Target, a bacterial NlpC/P60 family protein (possibly one domain of it): MTAARSGVGGEYKWGSAEFKSWDASGLVAWVYQDQGVQVPRTAPWTVGTRTESPQPGDLVAQDWNPDRNRWEHVGVYVGQGRMVSAVNESTGTREHPVTQTGSDPVYFDILGGQ

Starting antibody Fv: VH: EVQLVESGGGLVQPGGSLRLSCAASGFTVSDNQMSWVRQAPGKGLEWVSVIYVEGYTYYADSVKGRFTISRHNSKNTLYLQMNSLRAEDTAVYYCARFLVRSAVWGQGTTVTVSS VL: DIVMTQSPSFLSASVGDRVTITCRASQGIYTFLAWYQQKPGKAPKLLIYAASKLASGVPSRFSGSGSGTEFTLTISSLQPEDFATYYCQQTSNPDAYTFGQGTKLEIK

The two are predicted to dock like this:
């Protein structure tokens, strides 16, 4: 959680996962790597367990695209209906309500009790 | 306790069909990616298929078009429907869950394709 | 699919030896590499995840290293219970979690 918030104000950079210079999945990969956990760079949700009861640190997935078999936006849940994500090139990395970037989030427990 | 138990293996003739089952306990199948992996006698492990939480699937080229992975959420069970079976499909079939820090495997079920 | 190539395919060693098994990926997989041990008639057992991290309950004589396309599994002092077949598995491409061909480790 602290690692996710440390990225606030960083720029959006397509294909990057460098601190404060990343795209949506790059931010997520960096945050989990900071916790000693490596997730797939372009599909970080695939190694997680779906949960209906999200906790701070869980992966937030939004905008399912069935043509590409992927979630088009991802971020890190920080509690109270809020997430940190690299939104786009104009907005950058922000802490924001989950509902700002989608109405149908799915949550994945990455760091869980396994 | 997390556990996977395969069943449905047996002897079948070439061109035949067989459905394998994998019963899960200790976790919910539909909340996890689930895989089938096989091992021919005396040979190595070969990944066969995966189904993801969102329901999309992938297959090894050697089984594509003949095998179908599926799940039944209320039974907490994973399936592999195997059609047009060939001698080279003879193997022990494992179901597995691969997470970041762990892997759970069943004990396997044996499929023998022979005339 | 990402092709995983192990070497050697077969290794003969004595108790107490240091052994090294290598695994090469056909394209970069960062550190998304797992190592498994399999004994006859048993399901594989996870030894190493994320190229270098020990799975729960695995003895510290096992270690992994590498990134990109080249990876190694090392057993620092071989024990009688370590005679088995070892597999690498890439976990980088979620479309297919492919395995190496295996390395059979036998007692000399």
């Amino acid at each position: 959680m602290t690692a996710a918030r440390s990225g606030v104000g960083g720029e959006y950079k397509w294909g990057s996962a460098e601190f404060k210079s990343w795209d949506a999945s790059g931010l997520v990969a960096w945050v989990y790597q900071d916790q000693g956990v490596q997730v797939p760079r372009t599909a970080p949700w695939t190694v997680g367990t779906r949960t209906e009861s999200p906790q701070p640190g869980d992966l937030v997935a939004q905008d399912w695209n069935p043509d590409r078999n992927r979630w088009e936006h991802v971020g890190v849940y920080v509690g109270q209906g809020r997430m940190v994500s690299a939104v786009n090139e104009s907005t950058g990395t922000r802490e924001h309500p989950v509902t700002q970037t989608g109405s149908d989030p799915v949550y994945f427990d990455i760091l869980g009790g396994q | 306790e997390v556990q996977l138990v395969e069943s449905g293996g047996g002897l079948v003739q070439p061109g035949g069909s067989l459905r394998l089952s994998c019963a899960a306990s200790g976790f919910t199948v539909s909340d996890n990616q689930m895989s089938w992996v096989r091992q021919a006698p005396g040979k190595g492990l070969e990944w066969v298929s995966v189904i993801y939480v969102e329901g999309y699937t992938y297959y090894a080229d050697s089984v594509k078009g003949r095998f179908t992975i599926s799940r039944h959420n209320s039974k907490n069970t994973l399936y592999l429907q195997m059609n047009s079976l060939r001698a080279e499909d003879t193997a022990v079939y494992y179901c597995a869950r691969f997470l970041v820090r762990s892997a759970v495997w069943g004990q396997g079920t044996t499929v023998t394709v022979s005339s | 699919d990402i092709v995983m190539t192990q070497s050697p395919s077969f290794l003969s060693a004595s108790v107490g030896d240091r052994v090294t098994i290598t695994c090469r990926a056909s394209q970069g997989i960062y550190t998304f590499l797992a190592w498994y041990q399999q004994k006859p008639g048993k399901a594989p057992k996870l030894l190493i995840y994320a190229a270098s991290k020990l799975a729960s309950g695995v003895p510290s004589r096992f270690s992994g290293s590498g990134s990109g396309t080249e990876f190694t599994l090392t057993i620092s002092s071989l024990q009688p219970e370590d005679f088995a077949t070892y597999y690498c598995q890439q976990t980088s491409n979620p479309d297919a979690y492919t395995f190496g061909q295996g390395t059979k480790l036998e007692i000399k």

The site is mostly loops. It runs from the target's Val37–Pro40 stretch, across a short helix at Trp45–Val47, to Thr49 and Arg50, with an aromatic patch at Trp64 and Trp71. Initially the light chain meets the first stretch, CDR-H3 lies on the target's valines, CDR-H1 meets Thr49 and Arg50, and CDR-H2 covers the aromatic patch. Numbering is sequential along each chain. All structures and binding outcomes here are computed, and none is measured. Each design is compared with the working design, meaning the best so far.

Looking first at heavy Glu54→Leu + heavy Arg97→Gln + light Thr31→Gln, the predicted verdict on binding is strongly unfavorable. Heavy Glu54 normally lies against target Trp64 and Trp71, hydrogen bonding to the latter, and light Thr31 bonds to target Gln38. Heavy Arg97 has no steady contact. The variant has no reliable placement. Leucine cannot accept the tryptophan's hydrogen bond, but any of the three changes could be responsible.

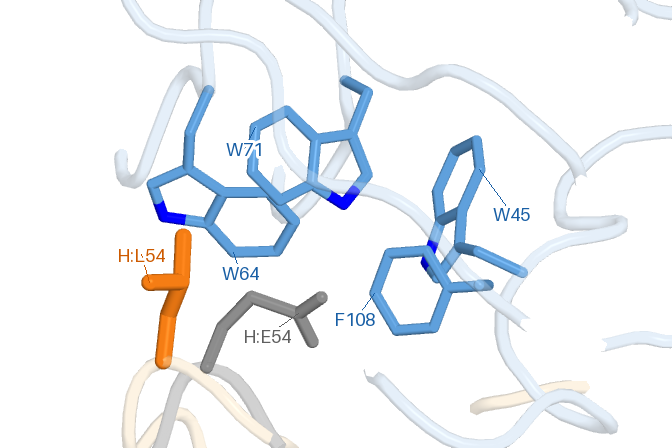
Heavy Glu54→Leu near target Trp45, Trp64, Trp71 and Phe108, with the old side chain gray, the new one orange and target residues blue. Dashes in these pictures mark polar contacts in a single prediction; the text goes by what most predictions agree on, which may be fewer bonds.

For heavy Tyr56→Ile, the computed effect on binding is unfavorable. The tyrosine rests against target Trp64 and Asn69, and with isoleucine the complex cannot be placed with confidence. A short, branched side chain is probably a poor substitute for a flat ring here.

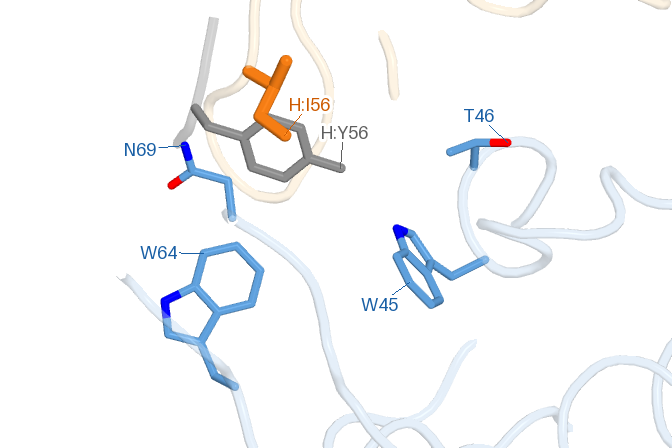
Heavy Tyr56→Ile beside target Trp45, Thr46, Trp64 and Asn69.

The heavy Asp31→Phe + heavy Val100→Ala + light Tyr30→Trp variant, modelled with the target, appears to bind more strongly. Heavy Phe31 keeps the backbone hydrogen bond and packing with target Arg50 and also reaches Glu52. Heavy Ala100 gives up target Val37 but gains a backbone hydrogen bond with Val47, perhaps because a smaller residue lets the loop approach. Heavy Leu99 now meets target Gly48, while light Trp30 has no steady partner. The credit cannot be divided, and all three changes enter the working design.

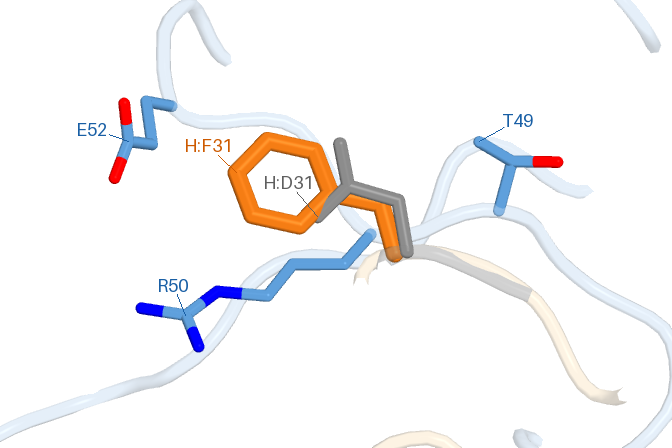
Heavy Asp31→Phe beside target Thr49, Arg50 and Glu52.

With heavy Leu99→Phe, the predicted verdict is strongly unfavorable. Leucine sits against target Gly48, and the phenylalanine version finds no dependable binding position. Glycine lets a neighbor come right up to the backbone, where a rigid ring may not fit.

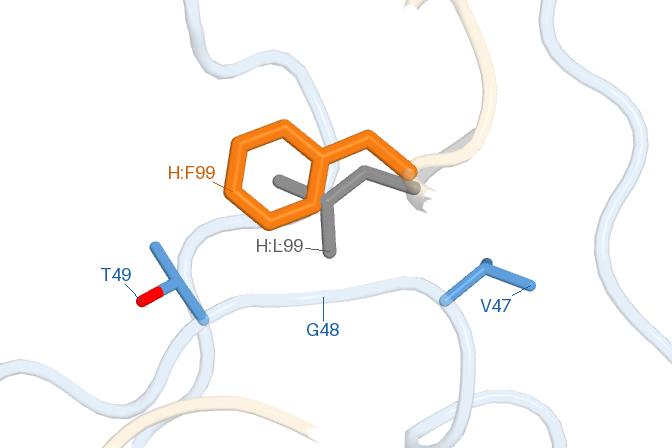
Heavy Leu99→Phe near target Val47, Gly48 and Thr49.

For heavy Leu99→Gly, the expected effect on binding is unfavorable. The Gly48 contact disappears, and the new glycine only grazes target Val47 and Gln114. Heavy Gln33 and Ser102 gain hydrogen bonds to the target backbone at Thr46 and Gln114 respectively, but light Pro94 leaves Thr46. The new bonds apparently do not repay the lost packing.

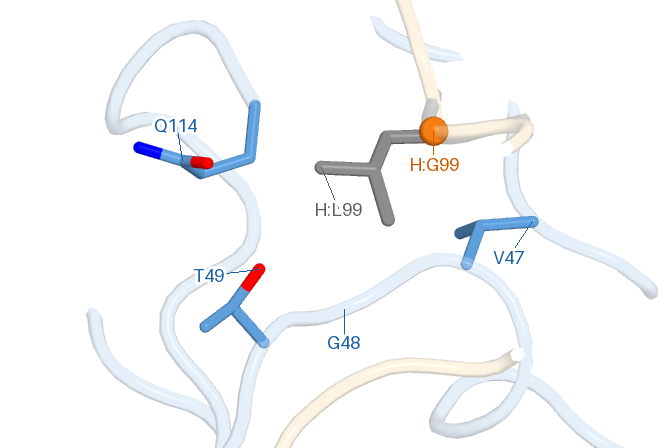
Heavy Leu99→Gly with target Val47, Gly48, Thr49 and Gln114.

Modelled in complex, heavy Glu54→Phe + heavy Ala100→Tyr + light Thr31→His looks like a much weaker binder. The original residues hydrogen bond to target Trp71, Val47 and Gln38 respectively, and the variant has no trustworthy placement. Tyrosine could crowd the close backbone approach to Val47, though all three positions receive rings at once.

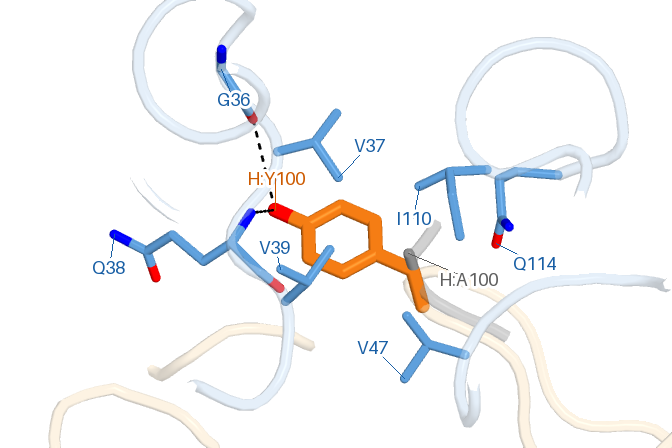
Heavy Ala100→Tyr among target Val37, Gln38, Val39, Val47 and Ile110.

Looking at heavy Phe31→Lys + light Thr31→His + light Ser92→Trp, the computed verdict is strongly unfavorable. No convincing complex forms. Lysine would put a positive charge beside target Arg50, histidine replaces the threonine bonded to Gln38, and tryptophan adds bulk where serine just brushes Pro40. Each is a plausible cost.

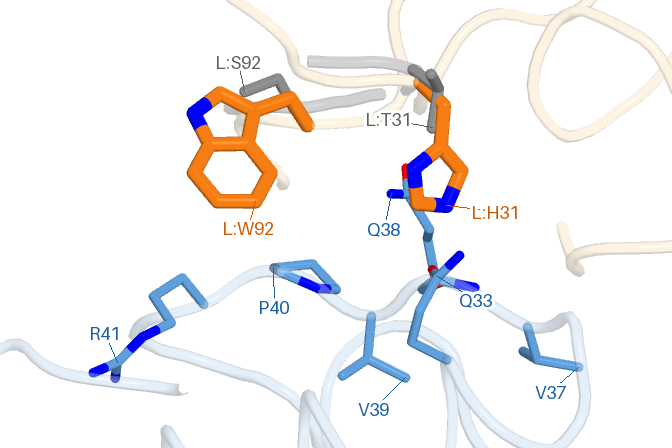
Light Ser92→Trp and light Thr31→His, laid onto the earlier design's pose, near target Gln38, Val39, Pro40 and Arg41.

For heavy Arg101→Leu, the predicted effect on binding is favorable. Both side chains lie against target Val37 and Leu111, and heavy Leu99 now also packs against Val47. Those partners are hydrophobic, so leucine likely supplies the useful contact without bringing a charge that prefers water. This change joins the working design.

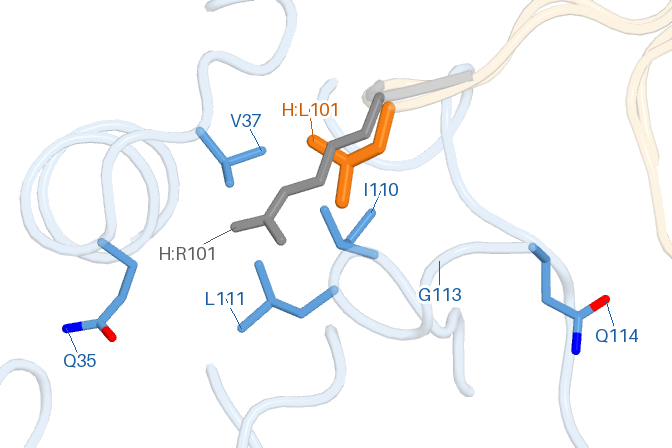
Heavy Arg101→Leu with target Val37, Ile110, Leu111 and Gln114.

The heavy Phe31→Trp + heavy Ala100→Ser + light Phe32→Gln variant comes out as a much weaker binder in the model. Heavy Trp31 keeps the same partners, and heavy Ser100 retains target Val47 while adding a bond to the Ile110 backbone. Light Gln32, however, trades packing across target Gln38, Val39 and Pro40 for a hydrogen bond to the Val39 backbone. Light Pro94 picks up Pro40, but heavy Tyr56 loses a bond it has by now formed with target Trp45. I suspect the lost nonpolar cover at light 32, although that change is not isolated.

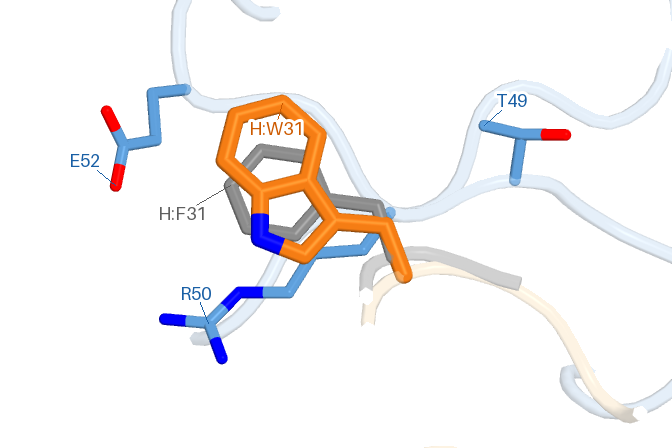
Heavy Phe31→Trp beside target Thr49, Arg50 and Glu52.

With heavy Arg97→Tyr + heavy Phe98→Pro + heavy Leu101→Met, the predicted verdict is strongly unfavorable. Arg97 and Phe98 only skim the target, whereas Leu101 sits on target Val37 and Leu111. The variant cannot be placed reliably. The first two may help shape CDR-H3, which proline could distort, so this says little about methionine alone.

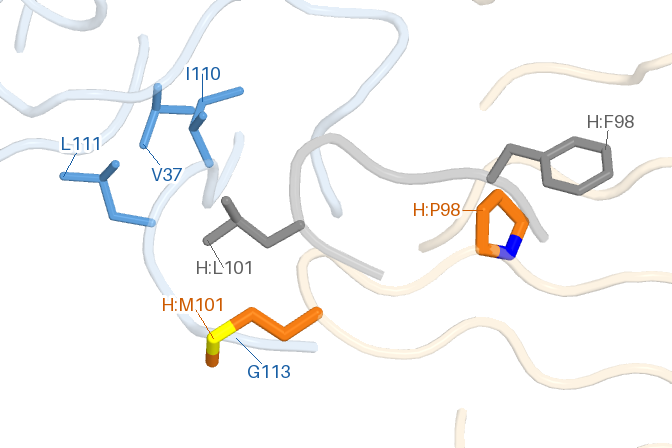
Heavy Leu101→Met and heavy Phe98→Pro, laid onto the earlier design's pose, near target Val37, Ile110 and Leu111.

For heavy Leu99→Thr + heavy Ala100→Val + light Ser92→Val, the computed effect on binding is strongly unfavorable. Threonine makes only glancing contact where leucine packs against target Val47, Gly48 and Gln114. Heavy Val100 keeps the Val47 backbone bond and reaches target Val37, but heavy Leu101 loses both Val37 and Leu111. Light Val92 has no steady contact. The two branched residues may unseat CDR-H3.

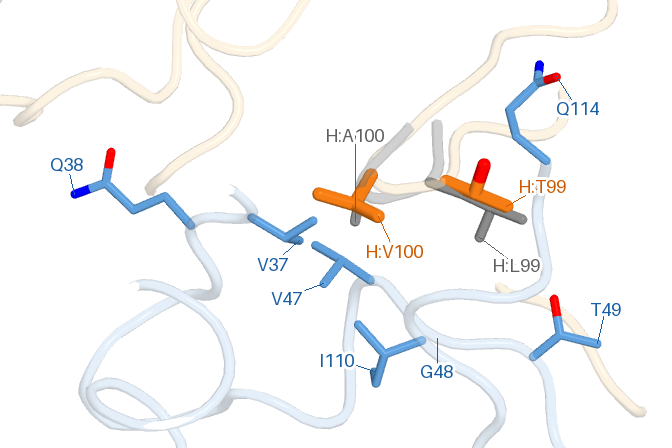
Heavy Ala100→Val and heavy Leu99→Thr near target Val37, Val47, Gly48 and Thr49.

Heavy Leu99→Phe, now modelled alongside heavy Leu101, again looks like a much weaker binder. This time the contacts are interpretable: the ring only brushes target Val47 and Thr49, leucine's packing is gone, and heavy Tyr56 loses its bond to target Trp45. Shape seems to matter here as well as hydrophobicity.

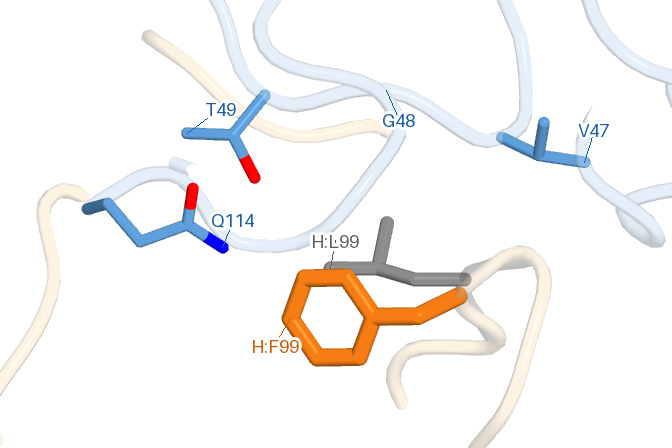
Heavy Leu99→Phe with target Val47, Gly48, Thr49 and Gln114.

Looking at light Phe32→Met + light Thr91→Phe + light Asp95→Ser, the predicted verdict is favorable. Methionine preserves the packing on target Gln38, Val39 and Pro40. Light Phe91 comes just within reach of target Gln38, Pro40 and Val47, where threonine has no steady contact, and light 95 has none either way. A flexible methionine may leave room for the new ring, but the contacts do not clearly explain the gain. All three changes are carried forward.

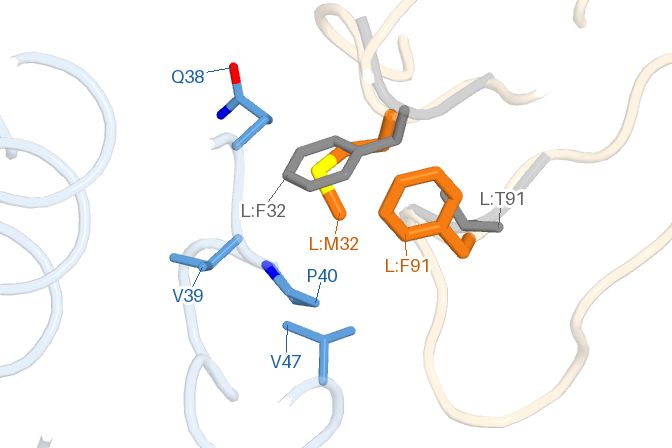
Light Phe32→Met and light Thr91→Phe by target Gln38, Val39, Pro40 and Val47.

For heavy Phe31→Tyr + heavy Glu54→Met + heavy Tyr58→Ile, the expected effect on binding is unfavorable. Heavy Tyr31 adds a hydrogen bond to target Glu52. Heavy Met54 still lies against target Trp64 and Trp71 but loses glutamate's bond to Trp71. Heavy Ile58 drops a faint contact with target Asn69, and heavy Tyr56 loses its bond to Trp45. The cost plausibly lies in CDR-H2.

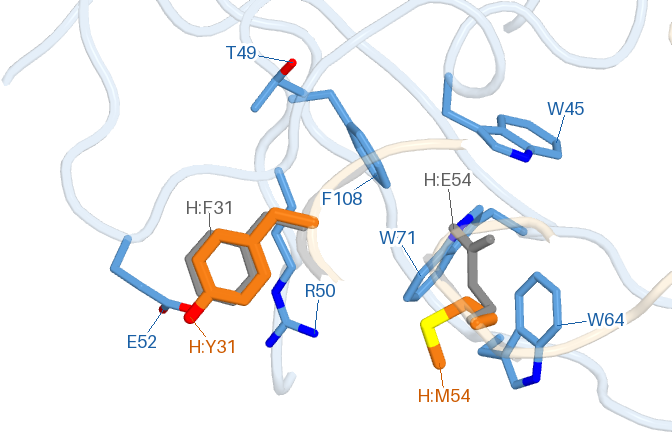
Heavy Phe31→Tyr and heavy Glu54→Met with target Arg50, Glu52, Trp64 and Trp71.

The heavy Tyr56→Arg + heavy Leu99→Pro + light Thr31→Ser variant is modelled as a much weaker binder. It has no settled position on the target. The changes remove the ring against target Trp64 and the leucine against Val47 and Gly48, and alter the partner of Gln38. Both heavy positions have already proved sensitive on their own, so serine need not be to blame.

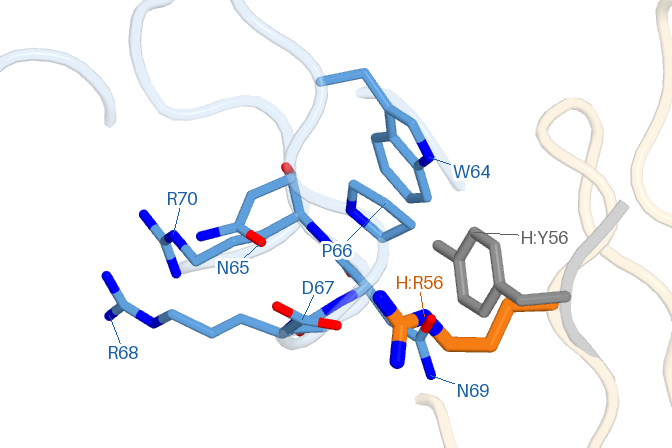
Heavy Tyr56→Arg, laid onto the earlier design's pose, near target Trp64, Pro66, Arg68 and Asn69.

With heavy Tyr52→Gln, the computed verdict is unfavorable. Tyrosine rests on target Thr46, whereas glutamine scarcely reaches Thr46 and Asn69. Heavy Tyr56 swaps its bond to target Trp45 for packing and a backbone bond at Pro66, and heavy Tyr58 bonds to target Asn69. The ring at 52 may therefore help hold CDR-H2 in its preferred position.

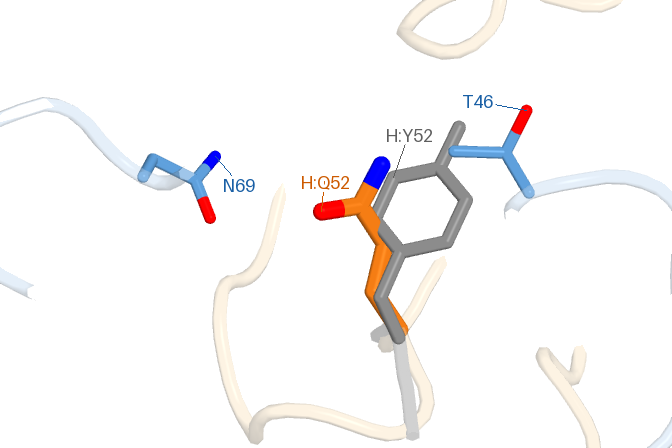
Heavy Tyr52→Gln beside target Thr46 and Asn69.

For heavy Phe31→Tyr alone, the predicted effect on binding is about neutral. The ring keeps its contacts, the hydroxyl bonds to target Glu52, and light Trp30 gains contact with target Arg41. The new bond may simply replace bonds to water. Phenylalanine stays, and the result supports blaming the CDR-H2 changes for the earlier loss that included this tyrosine.

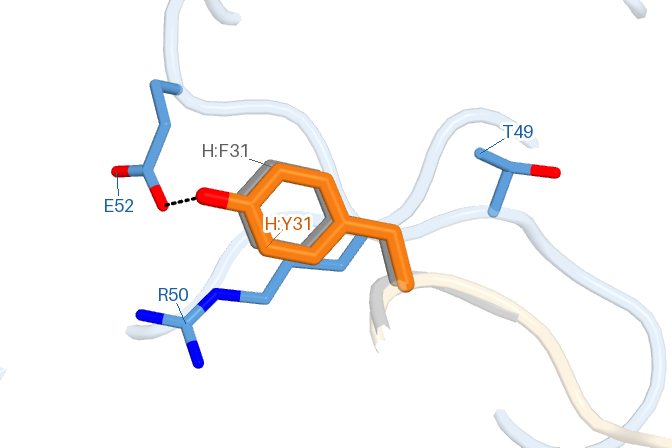
Heavy Phe31→Tyr beside target Thr49, Arg50 and Glu52.

The best design overall carries heavy Asp31→Phe + heavy Val100→Ala + heavy Arg101→Leu + light Tyr30→Trp + light Phe32→Met + light Thr91→Phe + light Asp95→Ser. It is predicted to bind far better than the start, with a confidently modelled interface.

Its sequence: VH: EVQLVESGGGLVQPGGSLRLSCAASGFTVSFNQMSWVRQAPGKGLEWVSVIYVEGYTYYADSVKGRFTISRHNSKNTLYLQMNSLRAEDTAVYYCARFLALSAVWGQGTTVTVSS VL: DIVMTQSPSFLSASVGDRVTITCRASQGIWTMLAWYQQKPGKAPKLLIYAASKLASGVPSRFSGSGSGTEFTLTISSLQPEDFATYYCQQFSNPSAYTFGQGTKLEIK

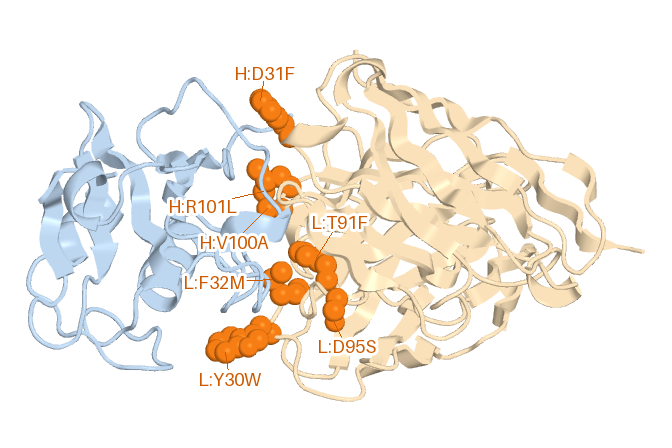
The whole final complex, with the target pale blue, the binder pale orange and side chains that differ from the start as orange spheres.

Against this target, the predictions favor a closely fitted, nonpolar CDR-H3. That means leucine at heavy 99 against target Val47 and Gly48, and leucine over arginine at heavy 101 against Val37 and Leu111. Between them, alanine at heavy 100 goes with a backbone bond to Val47, though its own benefit is not isolated.

In the other heavy loops, they favor tyrosine at 52 on target Thr46 and at 56 by Trp45, Trp64 and Asn69. Phenylalanine or tyrosine serves at heavy 31 beside target Arg50 and Glu52. Heavy Asn32 and Val53, never varied, hold target Thr49 and Arg50/Phe108 respectively. On the light chain, the favored design covers target Gln38–Pro40 with a nonpolar residue at 32, assisted by light Trp30. Heavy Glu54 and light Thr31 seem worth keeping for their bonds to target Trp71 and Gln38, although both are only ever changed in combinations.

The predictions argue against phenylalanine or glycine at heavy 99, against losing the rings at heavy 52 and 56, and against giving up well-fitted packing for extra hydrogen bonds.